# Engineering a nanobody against a *Microbacterium* DUF7455 domain-containing protein

Target, the DUF7455 domain-containing protein (possibly one domain of it): MVPNADAPIEHVPSRLTSQDRCDACGAQAYIAATVNGSELLYCAHHGRRFAPRLRPLASRWTDETQRLGT

Starting nanobody, numbered sequentially along the chain: EVQLVESGGGVVQPGRSLRLSCAASGFFIDIYFMHWVRQAPGKGLEWIGYIDTDENTDYNPSLKSLVTISRDDSTNTLYLQMNSLRAEDTAIYYCAKQKGYSPNPRDISYFDYWGKGTLVTVSS

In silico complex, binder last:
């Protein structure tokens, strides 16, 4: 059931779109976190606020907030 | 392990106030919408209200003047303050954790964890 550890790593970036909504407020998400096997999505505000507690627990943390400066 | 444990229920006289507690473990209470729901004997579930991640609250209009939801992030505890209790407020009171953002926050299909409930009986 676990993925084959010897397989080549596929490039599968997490890409957030305007359809991805913050789990805290419903605004556009720019941060995605995998915690305990579940994906949580956050806007920049809630993602920054929760990161100190959630990021150490996350198996994956994707931060696309740089897109806000464009 | 996610766990929610309600307390503070019991028998109370009409017109009195009561504060219920919901102790949460296994998650941080302030990163999710948290809800109170009740079920009177022989009736369906009745949504009471929520508190969101920014401490904004919203309530069932029929109960809004009687209830206040709050939380204490340092103790990871949700509260329901109920005032001017009436016999019709007799129910089992549950706290529940919302899974993620919901376009309809009253939609209990988004509540992934529930406490076992605490019984409030309003009786003279």
């Amino acid at each position: 059931m676990v993925p084959n550890a010897d397989a080549p790593i596929e490039h599968v970036p997490s890409r957030l779109t305007s359809q991805d909504r913050c789990d805290a407020c419903g605004a556009q998400a720019y941060i995605a976190a995998t915690v305990n096997g579940s994906e949580l999505l956050y806007c920049a505000h809630h993602g920054r606020r929760f990161a100190p507690r959630l990021r150490p627990l996350a198996s994956r943390w994707t931060d696309e907030t740089q897109r806000l400066g464009t | 392990e996610v766990q929610l444990v309600e307390s503070g229920g019991g028998v109370v006289q009409p017109g009195r106030s009561l504060r219920l507690s919901c102790a949460a473990s296994g998650f941080f209470i302030d990163i999710y919408f948290m809800h109170w729901v009740r079920q009177a004997p022989g009736k369906g579930l009745e949504w009471i209200g929520y508190i969101d991640t920014d401490e904004n609250t919203d309530y069932n209009p029929s109960l809004k003047s009687l209830v206040t939801i709050s939380r204490d992030d340092s103790t990871n505890t949700l509260y329901l303050q109920m005032n001017s209790l009436r016999a019709e407020d007799t129910a089992i009171y549950y706290c529940a954790k919302q899974k993620g953002y919901s376009p309809n926050p009253r939609d209990i299909s988004y509540f992934d964890y529930w406490g076992k409930g605490t019984l409030v009986t309003v009786s003279s």

All structures and binding effects described here were computed rather than measured.

## Step 1. D54L

The change D54L, in CDR2, ranked worse than the starting design. Binder Asp54 had formed a salt bridge with target Arg49 and a hydrogen bond with target His46. A leucine side chain can make neither, which may explain the loss, although the variant could not be placed reliably on the target. Asp54 was retained.

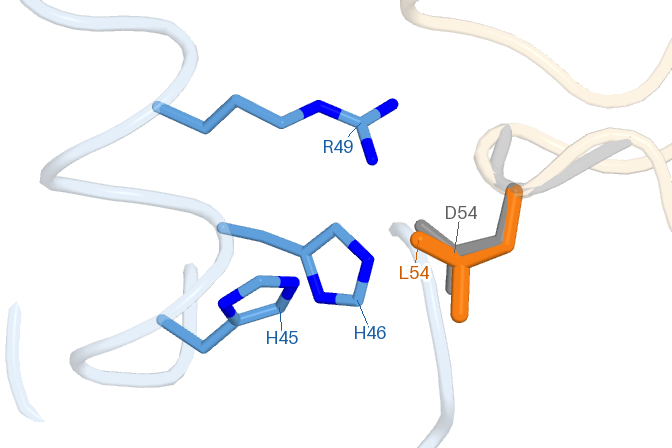
D54L, laid onto the earlier design's pose near target His45, His46 and Arg49, with the old side chain gray, the new one orange and target residues blue. The close-ups each come from a single predicted structure, whose polar contacts are dashed; only those that persist from model to model count as bonds in the text.

## Step 2. G100K

Predicted binding was improved by G100K in CDR3, and this variant became the running best. Glycine had only grazed target Asp23. Lysine lay against that residue, formed a salt bridge with it and donated a hydrogen bond to the backbone of target Glu39. A long, positive side chain appeared to suit this acidic region.

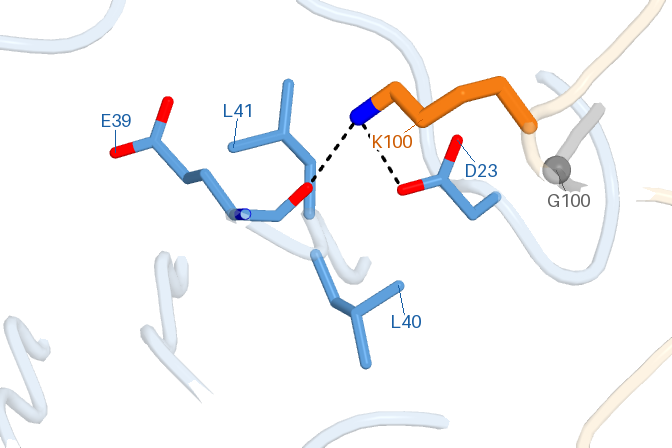
G100K beside target Asp23, Glu39, Leu40 and Leu41.

## Step 3. I31L

In CDR1, I31L had a negative predicted effect and was dropped. Both isomers rested against target Phe50 and Leu54, so the contacts did not explain the difference. Isoleucine branches closer to the backbone and may have fitted this hydrophobic helix surface better.

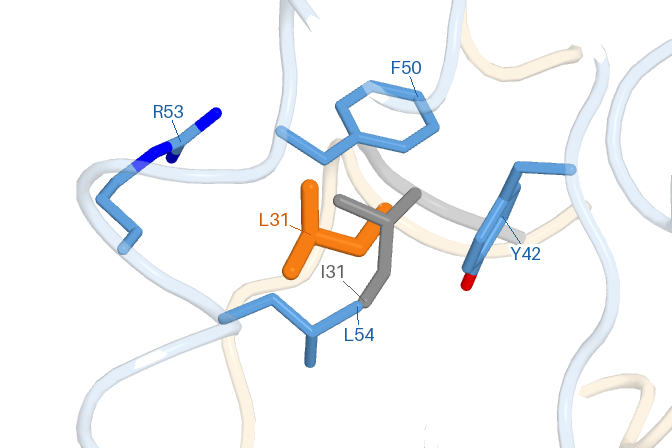
I31L with target Tyr42, Phe50, Arg53 and Leu54.

## Step 4. F33W and T53V

Together, F33W in CDR1 and T53V in CDR2 gave a predicted gain, and both were carried forward. Binder Phe33 had leaned on target Ala24, whereas tryptophan, whose ring carries an NH donor, hydrogen-bonded to that residue's backbone.

Binder Val53 preserved threonine's packing with target Ala24 and Phe50 and its backbone hydrogen bond to target Arg49, and added contact with target His46. Exchanging a hydroxyl for a methyl group made the side chain more hydrophobic at nearly the same size. Either change, or both, could have produced the gain.

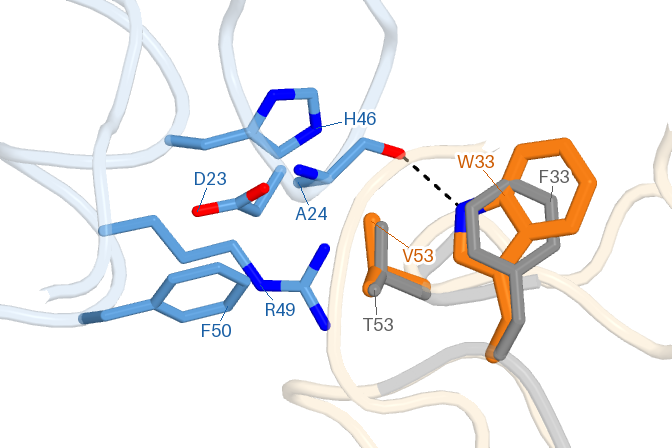
F33W and T53V among target Asp23, Ala24, His46, Arg49 and Phe50.

## Step 5. D54Y and K99Y

Combining D54Y with K99Y in CDR3 ranked far worse than the running best, and neither was kept. Binder Tyr54 still touched and hydrogen-bonded to target His46, but the salt bridge to target Arg49 disappeared. So did another that binder Asp30 had by then formed with the same arginine. Binder position 99 remained marginal to the interface. Lost charge pairing was a plausible cause, though the two changes were not separated.

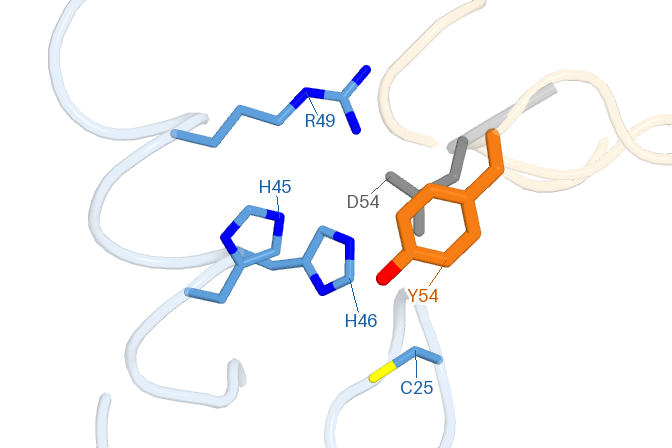
D54Y near target Cys25, His45, His46 and Arg49.

## Step 6. D30M and D54Y

Pairing D30M in CDR1 with D54Y brought a large predicted loss, so both aspartates stayed. Methionine traded salt bridges with target Arg49 and Arg53 for packing against target Phe50 and Arg53. Tyrosine hydrogen-bonded to target His45 and His46 but offered Arg49 no opposite charge.

Elsewhere, binder Phe28 and Tyr101 gained packing, while binder Lys100 lost its salt bridge and hydrogen bond. The new contacts apparently could not replace the charged interactions.

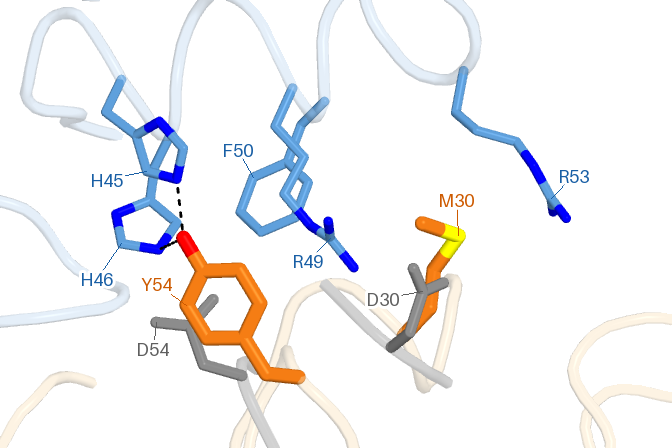
D30M and D54Y with target His45, His46, Arg49, Phe50 and Arg53.

## Step 7. I31L and Y101V

With I31L and the CDR3 change Y101V, predicted binding was reduced, and the running best stood. Binder Leu31 again met target Phe50 and Leu54. Binder Val101 made a hydrogen bond with target Asp23 between their backbones and still touched target Cys25, but no longer reached Gly26. The salt bridge of binder Lys100 was also lost. Since I31L had already ranked worse alone, valine's own effect was unclear.

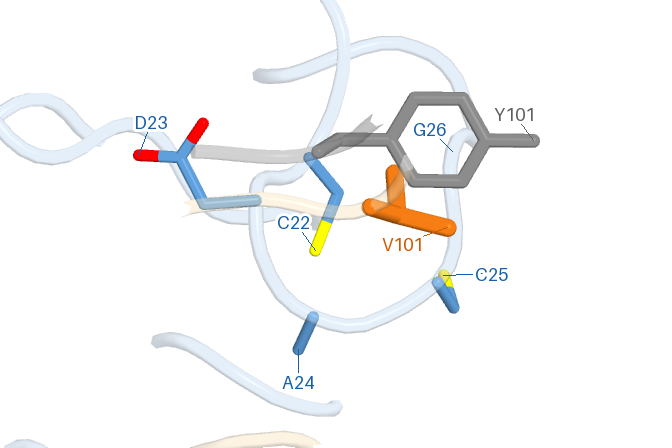
Y101V against the target loop from Cys22 to Gly26.

## Step 8. V53Q

The single change V53Q ranked far worse and was discarded. Glutamine maintained the contacts with target Ala24, Arg49 and Phe50 but lost the one with His46. Binder Asp30 also lost its bridge to target Arg49, and binder Lys100 its hydrogen bond to target Glu39. The longer, polar side chain may have unsettled the wider interface.

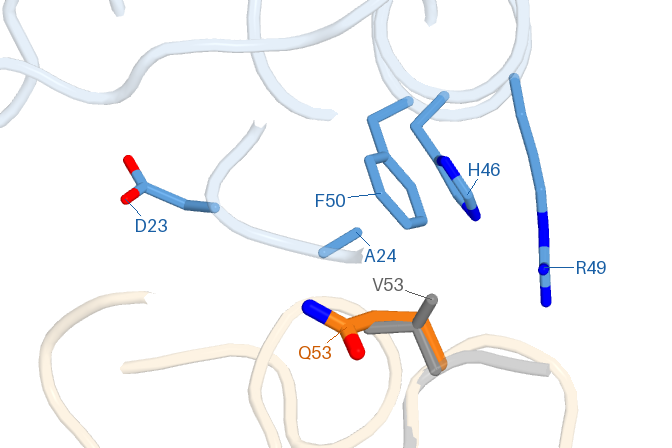
V53Q among target Asp23, Ala24, His46, Arg49 and Phe50.

## Step 9. V53L

For V53L, the predicted effect was strongly negative, and valine remained. No dependable binding arrangement emerged, so new contacts could not be assigned. Leucine is hydrophobic like valine but one carbon larger and differently branched, which suggested that size and shape mattered in the space between target Ala24, His46 and Phe50.

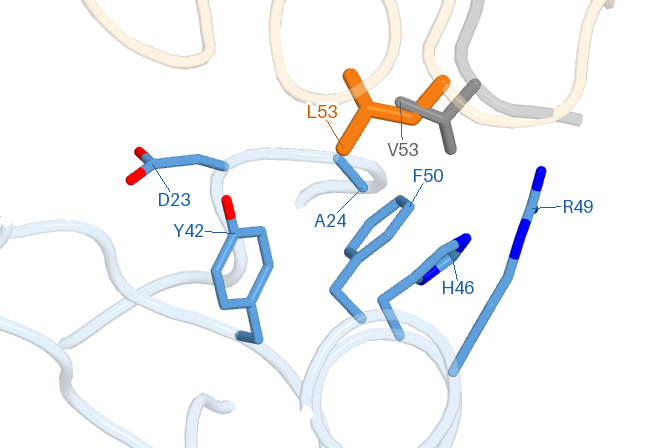
V53L with target Ala24, Tyr42, His46, Arg49 and Phe50.

## Step 10. K100N and Y101T

The adjacent changes K100N and Y101T greatly reduced predicted binding and were not adopted. Binder Asn100 kept the hydrogen bond to the backbone of target Glu39 but, being neutral, made no salt bridge with target Asp23. Binder Thr101 only brushed Asp23, giving up tyrosine's backbone hydrogen bond and its packing along the target loop. Both positions lost interactions, so neither could be blamed alone.

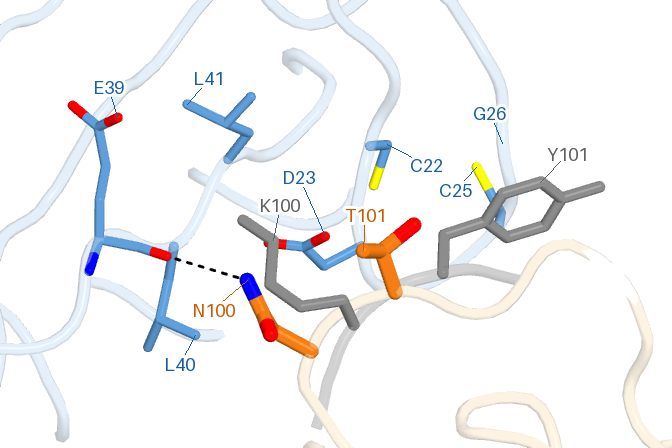
K100N and Y101T near target Asp23, Cys25, Gly26, Glu39 and Leu40.

## Step 11. V53H and K99Y

The variant carrying V53H and K99Y ranked far worse, leaving the running best in place. Its position on the target was too uncertain to interpret. Histidine's bulk would fit the pattern of glutamine and leucine at binder position 53, but K99Y, never tested alone, may have contributed.

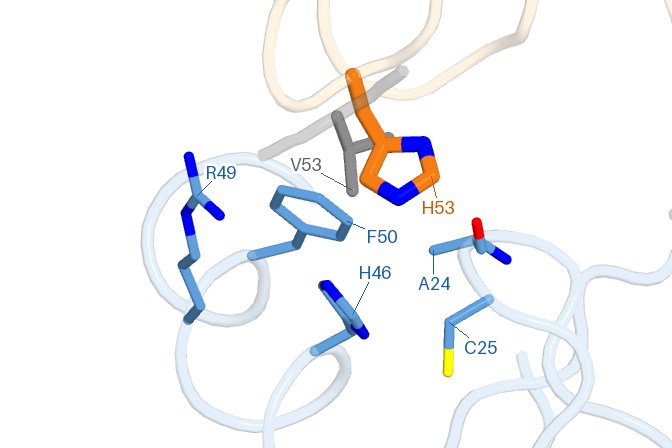
V53H beside target Ala24, Cys25, His46, Arg49 and Phe50.

## Step 12. Y101L

Y101L produced a predicted gain and entered the running best. Leucine preserved the backbone hydrogen bond to target Asp23 and the packing with target Asp23 and Gly26, while losing contact with Cys25. No added contact accounted for the improvement. A medium-sized aliphatic side chain may simply have sat more easily against this loop.

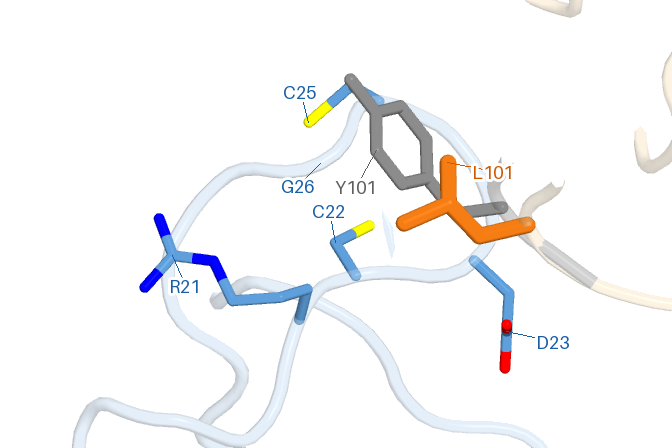
Y101L with target Arg21, Cys22, Asp23, Cys25 and Gly26.

## Step 13. D30S and L101F

Introducing D30S with L101F led to a large predicted loss, and both were set aside. Binder Ser30 offered only a hydrogen bond to target Arg53 in place of salt bridges with Arg49 and Arg53. Binder Phe101 regained contact with target Cys25 but lost the backbone hydrogen bond to target Asp23. Binder Ile31 also lost touch with target Arg53. Either change could have been responsible.

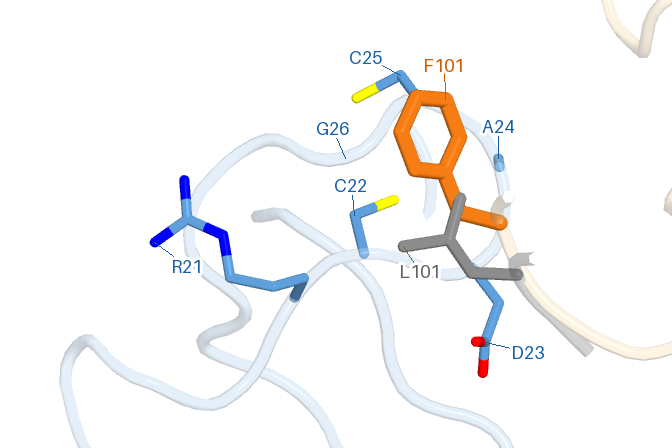
L101F against the target loop from Arg21 to Gly26.

## Step 14. D30K

The charge reversal D30K sharply reduced predicted binding, so Asp30 was kept. The variant yielded no trustworthy model of the complex. Lysine put a positive charge where aspartate had paired with target Arg49 and Arg53, probably turning attraction into repulsion.

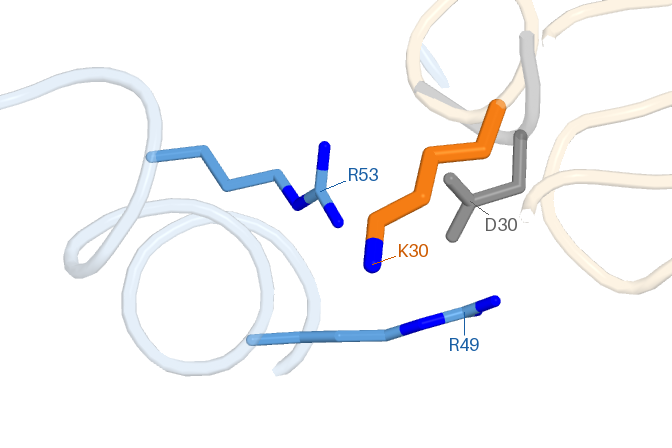
D30K near target Arg49 and Arg53.

## Step 15. K100R

After K100R, predicted binding was essentially unchanged, and lysine stayed. Arginine made only glancing contact with target Asp23 and Leu40, without lysine's salt bridge or hydrogen bond. The contacts therefore did not explain the tie. Positive charge near this acidic region may have mattered more than a particular bond.

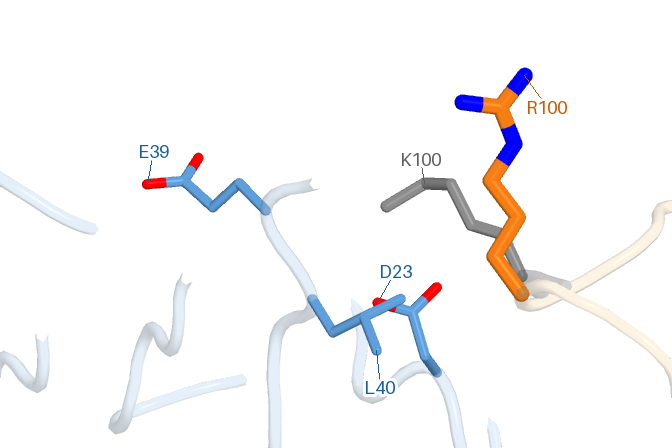
K100R beside target Asp23, Glu39 and Leu40.

## Step 16. V53W

V53W ranked far worse than the running best and was rejected. The variant could not be positioned with confidence. Tryptophan was probably too large for the space that valine filled, consistent with the other enlargements at this position.

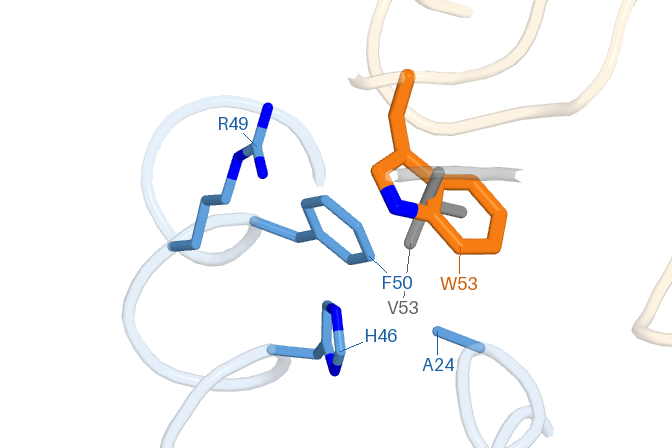
V53W with target Ala24, His46, Arg49 and Phe50.

## The resulting design

The best design overall came from step 12 and carried F33W, T53V, G100K and Y101L. It ranked far better than the start, and its interface was predicted with moderate confidence.

Final nanobody: EVQLVESGGGVVQPGRSLRLSCAASGFFIDIYWMHWVRQAPGKGLEWIGYIDVDENTDYNPSLKSLVTISRDDSTNTLYLQMNSLRAEDTAIYYCAKQKKLSPNPRDISYFDYWGKGTLVTVSS

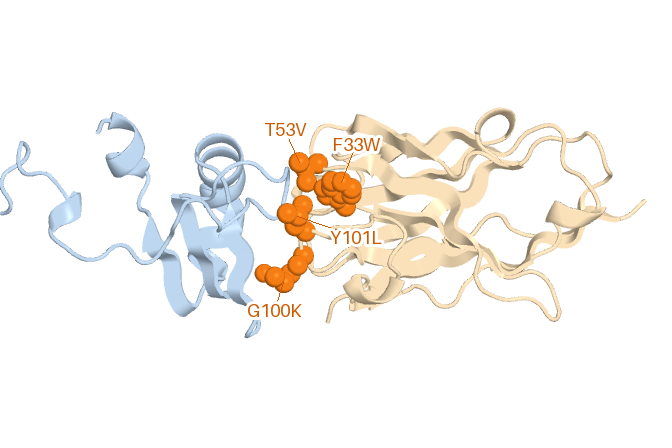
The whole final complex, with the target pale blue, the binder pale orange and the side chains that differ from the start as orange spheres.

## What this target wants from a binder

Along the target helix, the predictions favored aspartates at binder positions 30 and 54, both pairing with target Arg49 and the former also with Arg53. Every variant that removed either ranked worse. They also favored isoleucine over leucine at binder position 31, against target Phe50 and Leu54, and a compact valine at binder position 53. That valine was introduced together with binder Trp33, a hydrogen-bond donor to the backbone of target Ala24.

Near target Asp23, the predictions favored a positive side chain at binder position 100, either lysine or arginine, and leucine at 101 with its backbone hydrogen bond intact. They argued against losing the two acidic residues or enlarging position 53. Tyrosine at 99 and valine, threonine or phenylalanine at 101 appeared only in unfavorable pairs of changes, so the evidence against them was weaker.